Substitutions in a minibinder directed at a bacterial HEPN domain-containing protein

The target is a bacterial HEPN domain-containing protein.

Target sequence: MEDSVRTSTKDWLEYAARDLKASVLTLNDPYLTNICLYHCQQTIEKSFKAVLEEFSLRIPKIHSVTTLYEKLPDETKENIPVDINELSTIDDIYIDARYPADLGLLPNGFPLIEQAQEIFEICSRIFADVKKYLK

Starting binder sequence: MTLEEVLNSPDLPEDMRELLRRMVAEGKKSYVEAFVAVFEILHDSGDKKALESLFELYRRRFG

Predicted complex (target, then binder):
């Protein structure tokens, strides 16, 4: 059975896929928007780490998807163009969505369904692009 | 899964099939590829409720 992608890279992609499924399962529930966004971020983080793994690069122990994208090979960035402003927004949401103290404690401080849906579209596109690039 | 396999799947409602074809014609290829990737994950796991959530999203955002 021929496979051009490393087993460890496939493992990162499999874990990203599990987070992507979790995002879908929580996508349309306003009670779970922070959970949806958490899993969207995890999908992107693991997708970028899969790229680093495939190129035998050091995988930083960080959560910032902006920083991870910047560490990708230049060729990868050309093949997977991502709006840096979108990644920065995802980094900000990831911090805010994890814990009540990180959410700023505003009344009804959970993200809107529309925001969760927008971020899901971004993370699903990035996942699909990475999977296509690495095949 | 390929887009063609998704378009021929019995799990894909006719309105979604029509929507995806329209999106391809409109040049929204990256969103269609994202749909295919997510559909494959949900289809392989047999999660019909999650498939409906994906369909609802695309109907709202692109319908």
């Amino acid at each position: 059975m021929e496979d051009s992608v490393r087993t460890s890279t496939k493992d990162w992609l499999e874990y990203a896929a599990r987070d992507l499924k979790a995002s879908v399962l929580t996508l349309n529930d306003p009670y779970l928007t922070n959970i949806c966004l958490y899993h969207c971020q995890q999908t992107i983080e693991k997708s970028f780490k899969a790229v680093l793994e495939e190129f035998s690069l050091r995988i930083p122990k960080i959560h910032s998807v902006t920083t991870l994208y910047e560490k990708l090979p230049d060729e990868t960035k050309e093949n997977i163009p991502v709006d840096i402003n979108e990644l920065s927004t995802i980094d900000d949401i990831y911090i805010d969505a994890r814990y009540p103290a990180d959410l700023g404690l505003l009344p009804n401080g959970f993200p809107l369904i529309e925001q969760a849906q927008e971020i899901f579209e971004i993370c699903s596109r990035i996942f699909a692009d990475v999977k296509k690039y690495l095949k | 899964m390929t887009l063609e396999e998704v378009l021929n799947s019995p799990d894909l409602p006719e309105d979604m099939r029509e929507l995806l074809r329209r999106m391809v014609a409109e040049g929204k290829k990256s969103y269609v590829e994202a749909f295919v990737a997510v559909f494959e994950i949900l289809h392989d796991s047999g999660d019909k409720k999650a498939l409906e959530s994906l369909f609802e999203l695309y109907r709202r955002r692109f319908g």

All structures and binding outcomes described here are computed predictions, not measurements.

1. Here the binder substitutions A50I and R61V are examined. In helix 4, A50 rests against target L25, while R61 forms salt bridges with target E118 and E121. Predicted binding is greatly diminished relative to the start, which remains the working design. I50 reaches target K21, V24 and L25, but V61 forms neither salt bridge, and binder D47 loses its own with target K21. The lost charge pairs probably contribute, although the two substitutions cannot be separated.

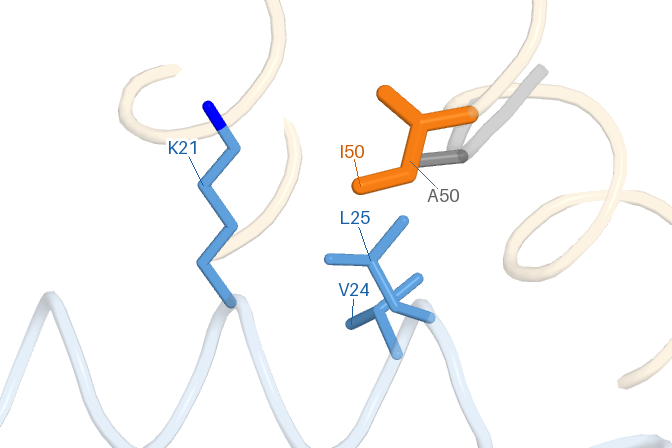
A50I beside target K21, V24 and L25, with the old side chain gray, the new one orange and target residues blue. Here and below, any dashes link polar atoms that lie close in one sampled model; some don't hold up in repeat predictions, and the text doesn't count them.

2. R61G alone removes the side chain that pairs with target E118 and E121. The variant is predicted to behave as a poorer binder than the working design. Glycine makes no lasting contact, suggesting that arginine's reach and positive charge suit this acidic patch. Glycine may also loosen the helix.

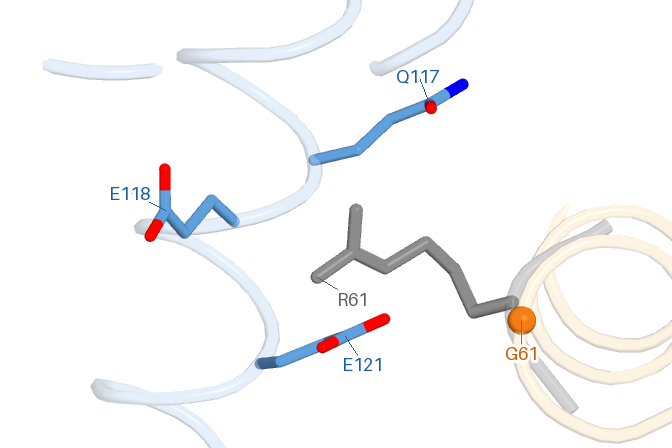
R61G with target Q117, E118 and E121.

3. V38A shortens a helix 3 side chain that lies against target L20 and F120. Against the target, the variant is predicted to perform far worse than the working design. No reliable bound arrangement emerges. Valine's two additional methyl groups probably fill hydrophobic space that alanine leaves empty.

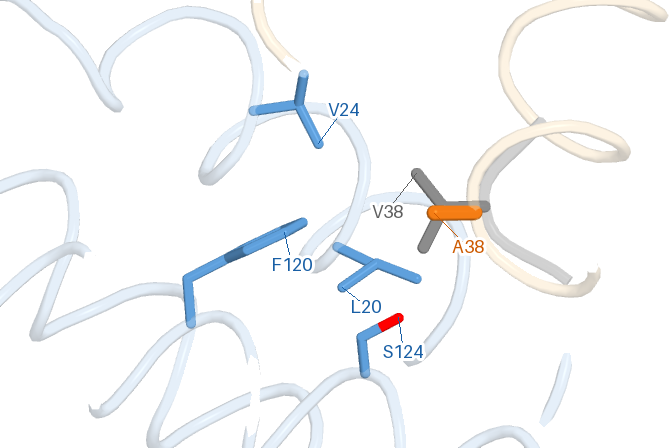
V38A with target L20, V24, F120 and S124.

4. Here I41F and A50R are examined. Binder I41 nestles among target A17, L20 and F127, and A50 meets target L25. Modelled binding is greatly diminished compared with the working design, and the binder cannot be placed with confidence. Either larger side chain could crowd the interface, and arginine also brings positive charge near target K21.

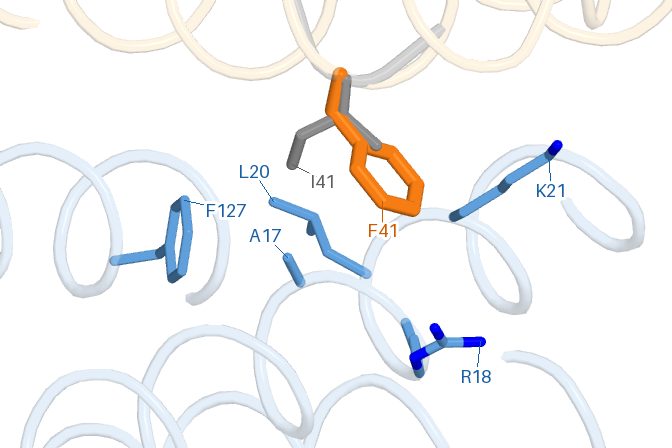
I41F, laid onto the earlier design's pose, with target A17, R18, L20, K21 and F127.

5. D47M replaces a binder loop residue that forms a salt bridge with target K21. In the prediction, the variant behaves as a weaker binder than the working design. Methionine touches target K21 and L25, and neighboring contacts rearrange. The added nonpolar contact apparently fails to repay the loss of a negative charge beside the lysine.

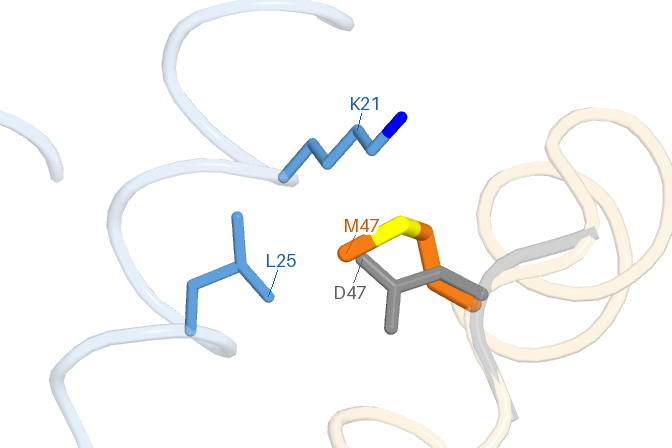
D47M with target K21 and L25.

6. E33V and A34L alter adjacent helix 3 positions. E33 pairs with target K132 while lying near the like-charged target D129, and A34 sits against target S124 and R125. The variant is expected to perform far worse than the working design. V33 has no stable contact. L34 additionally reaches target E121, but binder Y31 separates from target R125, and binder A37 from target F127 and A128. Both the missing salt bridge and a wedging effect of leucine may contribute.

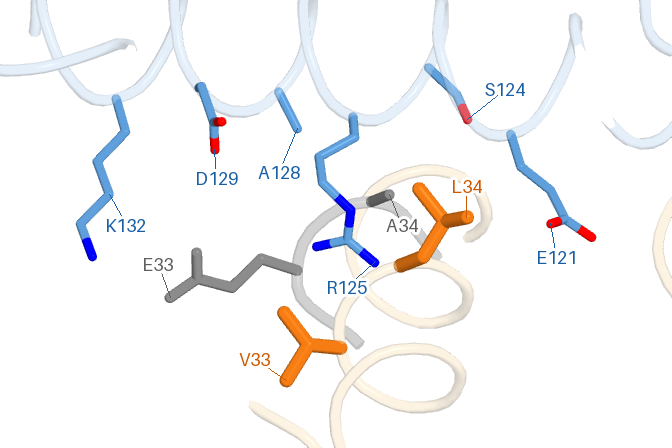
A34L and E33V with target E121, S124, R125, A128, D129 and K132.

7. Here V38I and L57R are examined. V38 contacts target L20 and F120, while L57, in helix 4, contacts target L27, Q117 and F120. Computed binding falls far below that of the working design, and no dependable complex is obtained. Isoleucine may overfill the valine site, or arginine may bury a charge against a largely nonpolar surface.

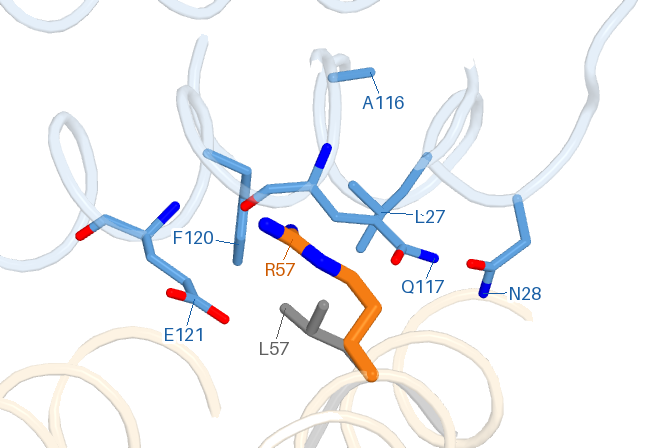
L57R, laid onto the earlier design's pose, near target L27, Q117, F120 and E121.

8. S30E puts an acidic side chain at a helix 3 position that only grazes target R125. The variant behaves as a predicted equivalent of the working design and is not retained. Glutamate likewise just brushes the arginine and forms no salt bridge, so a nearby opposite charge seems insufficient by itself.

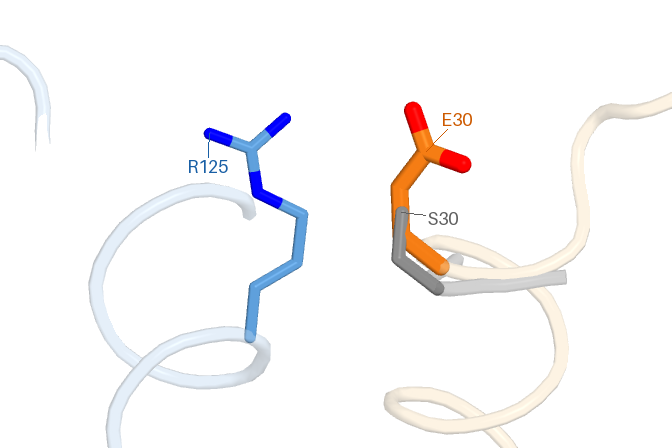
S30E with target R125.

9. F62M replaces an aromatic ring that lies against target E121, near the binder's C terminus. Against the target, the variant is predicted to perform better, and it becomes the working design. Methionine scarcely touches target E121, binder R61 settles against target E118, and binder K29 approaches the like-charged target K132. Removing the ring may give R61 room at the acidic patch, although the contacts do not clearly explain the gain.

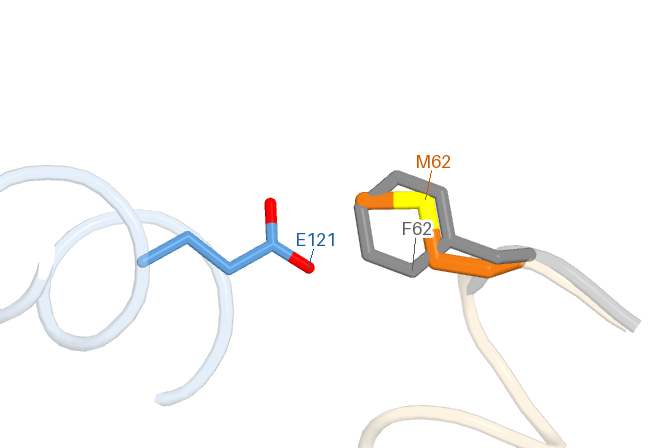
F62M with target E121.

10. Here A50E is examined. In the working design, A50 lightly touches target V24 and L25. Predicted binding is diminished by the substitution. Glutamate lies against target L25, and binder E56 loses its hydrogen bond to target N28. A larger, charged side chain is probably a poor match for this nonpolar spot.

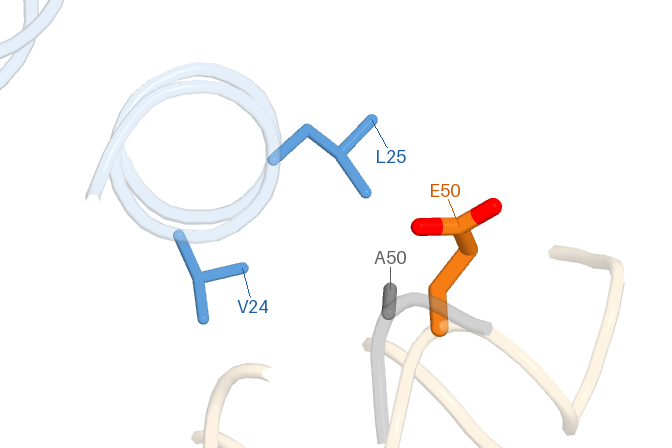
A50E with target V24 and L25.

11. E33P and S53H replace, respectively, the salt bridge partner of target K132 and a serine joined to target N28 by a backbone hydrogen bond. The variant is modelled as a severely compromised binder relative to the working design. P33 only skims target A128. H53 keeps the backbone bond and meets target V24 and L25, but binder E56 no longer bonds to target N28. Lost polar contacts and helix distortion by proline are both plausible causes.

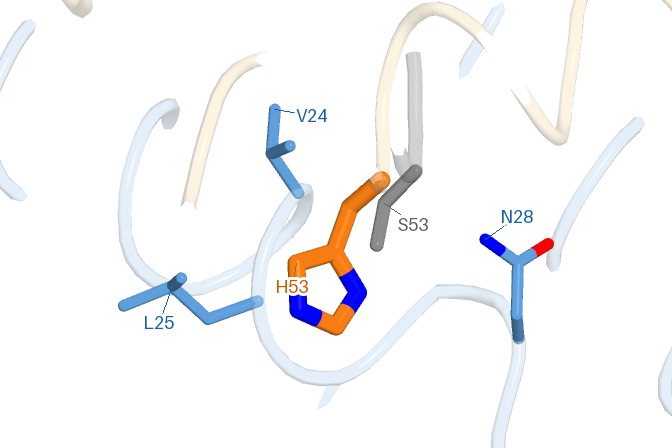
S53H with target V24, L25 and N28.

12. A34Y enlarges the residue facing target S124 and R125, while L42A trims a helix 3 residue contacting target K21 and V24. The variant's predicted performance is far worse than that of the working design. Its placement on the target is uncertain, so new contacts cannot be assigned. Tyrosine may be too bulky for its site, but this design alone cannot distinguish the two substitutions.

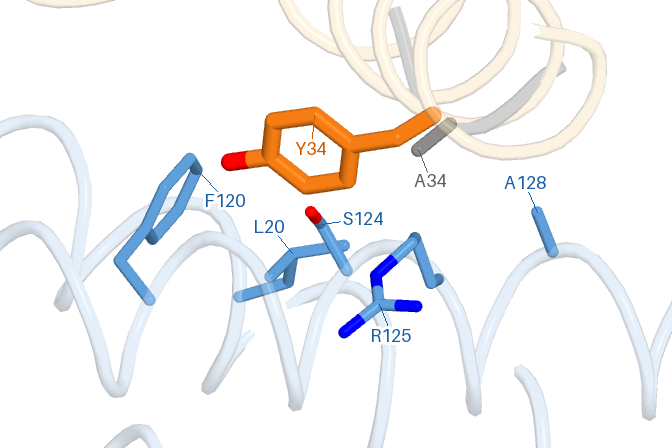
A34Y, laid onto the earlier design's pose, with target L20, F120, S124, R125 and A128.

13. Here E33W is examined, replacing the glutamate that pairs with target K132. Expected binding is greatly diminished relative to the working design. Tryptophan makes only glancing contact with target A128 and K132, and binder S53 and E56 lose their hydrogen bonds to target N28. Valine, proline and tryptophan all eliminate the same salt bridge, which suggests that it matters despite the nearby target D129.

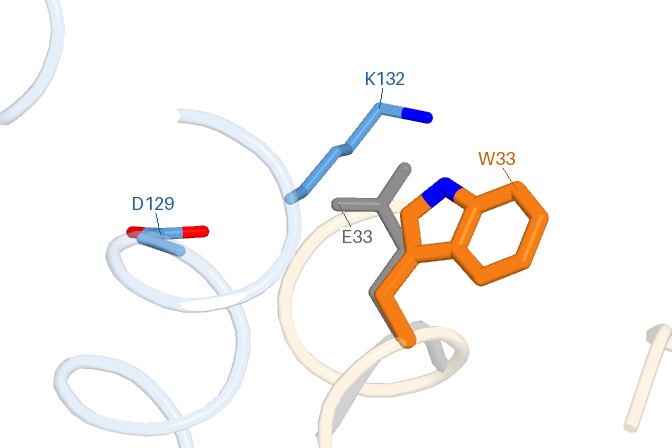
E33W with target D129 and K132.

14. K29N removes a positive charge in helix 3 that sits close to target K132. The variant is computed to bind about as well as the working design and is not carried forward. Asparagine has no persistent target contact. Any repulsion between the two flexible lysines is presumably small.

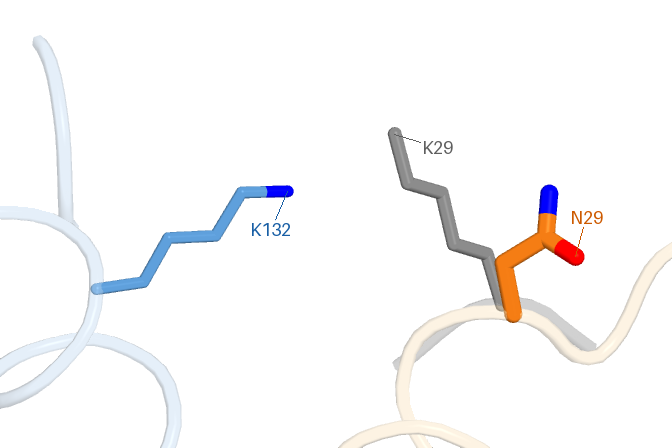
K29N with target K132.

15. S30Y introduces a large ring where serine has marginal contact with target R125. Against the target, the variant is predicted to perform worse than the working design. Tyrosine merely brushes target R125 and D129, while binder A50 gains firmer contact with target L25. These changes do not account for the decline.

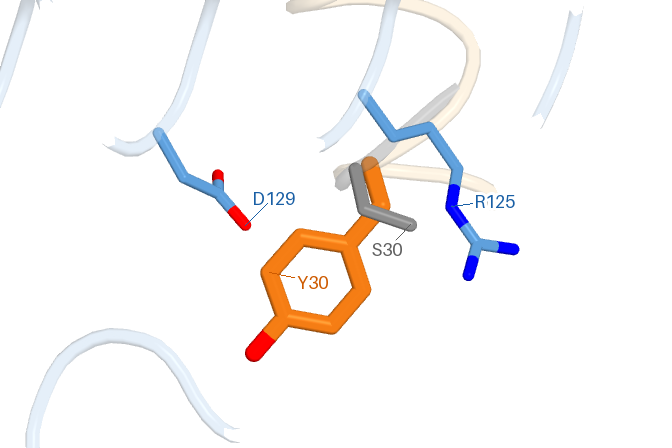
S30Y with target R125 and D129.

16. Here L42A and L57F are examined. L42 contacts target K21 and V24, and L57 contacts target L27, Q117 and F120. Predicted binding is enhanced, and both substitutions join F62M in the working design. A42 makes no sustained contact, but binder V38 now reaches target V24, and binder I41 reaches target K21. F57 keeps leucine's partners and adds target E121, which binder Y31 also meets, while binder R61 loses some packing. The gain could reflect closer seating of helix 3, the broader ring, or both.

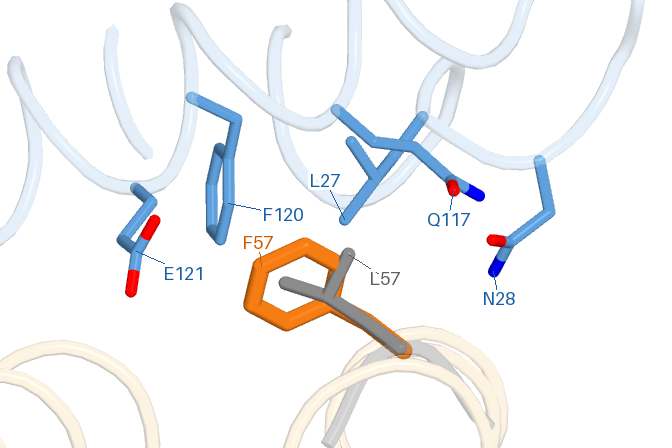
L57F with target L27, N28, Q117, F120 and E121.

17. F57L restores leucine where phenylalanine touches target L27, Q117, F120 and E121, leaving A42 in place. The variant is predicted to behave as an equivalent binder, and the working design keeps F57. Leucine gives up only target E121, against which binder R61 packs again. The preceding gain therefore probably comes mainly from L42A. This variant also differs from design 12 only in lacking A34Y, which implicates the tyrosine in that decline.

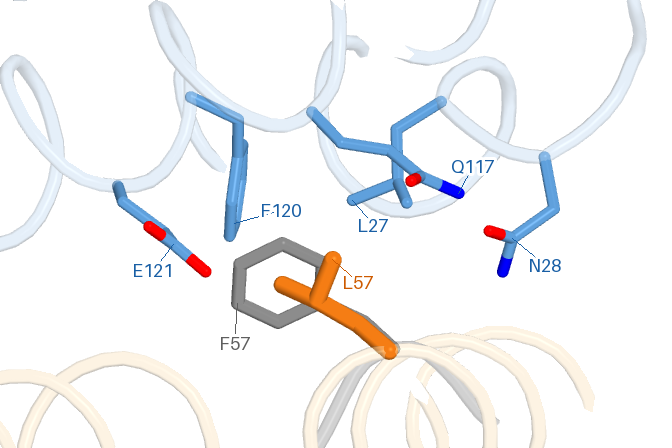
F57L with target L27, N28, Q117, F120 and E121.

18. S30R and A50R introduce arginines where serine grazes target R125 and alanine rests on target L25. In the model, the variant performs far worse than the working design, with no trustworthy binding orientation. Repulsion from target R125 or K21 is possible, as is crowding at binder position 50. Design 4 shares both A50R and this outcome, but neither design isolates the substitution.

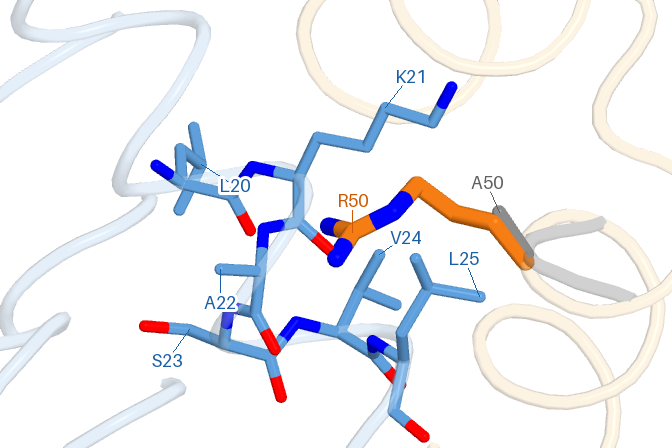
A50R, laid onto the earlier design's pose, with target residues L20 through L25.

19. Here S45D and A50V are examined. S45, in helix 3, touches and hydrogen bonds to target K21, and A50 contacts target L25. Predicted binding is diminished relative to the working design. D45 forms a salt bridge with target K21, and V50 meets target K21, V24 and L25. However, binder V38 loses target F120, and binder I41 loses target F127. The local gains may come at the expense of the hydrophobic center, though neither substitution can be singled out.

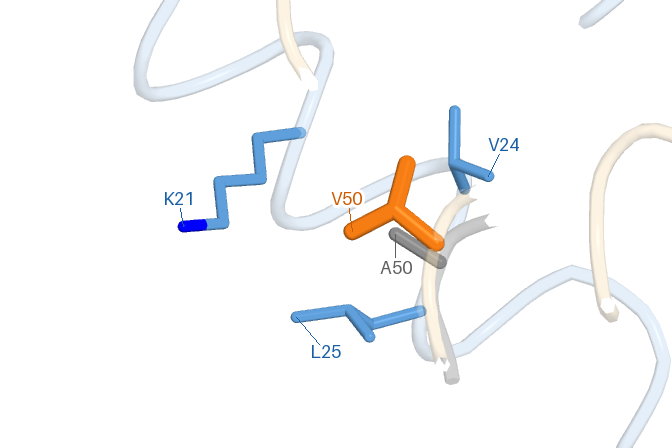
A50V with target K21, V24 and L25.

The best design overall is design 16, which carries L42A, L57F and F62M. It is predicted to bind far better than the start, and its interface is modelled with confidence.

Final binder sequence: MTLEEVLNSPDLPEDMRELLRRMVAEGKKSYVEAFVAVFEIAHDSGDKKALESLFEFYRRRMG

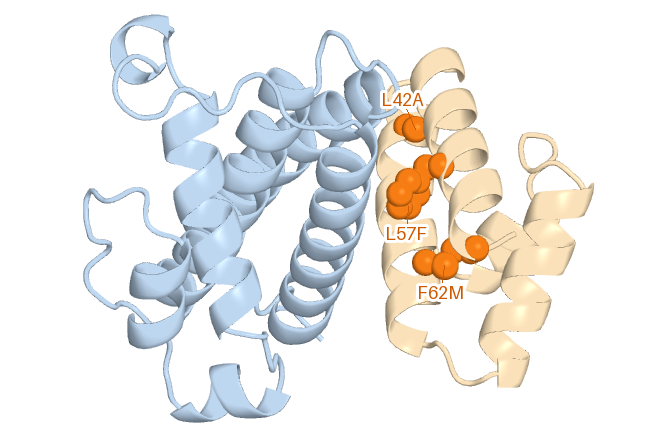
The final complex, with the target pale blue, the binder pale orange and side chains that differ from the start as orange spheres.

For this target, the predictions favor a closely fitted hydrophobic center. Binder V38 and I41 supply medium-sized branched side chains to target L20, F120 and F127, and shrinking V38 is very costly. Binder position 57 accepts leucine or phenylalanine against target L27 and F120. Around this center, alanine is favored at binder positions 34 and 50 and probably at 42, and methionine is preferred to phenylalanine at 62.

At the edges, the predictions favor complementary charges: binder E33 for target K132, binder D47 for target K21, and binder R61 for the acidic patch around target E121. The best design also retains the salt bridge from binder E40 to target K131 and the hydrogen bonds from binder S53 and E56 to target N28, although their value is not tested separately. The changes to avoid are removing the established charge pairs, placing a large ring at binder position 30 or 34, and adding charge, or probably bulk, at 50. Extra contacts appear to offer little when they displace existing packing or salt bridges.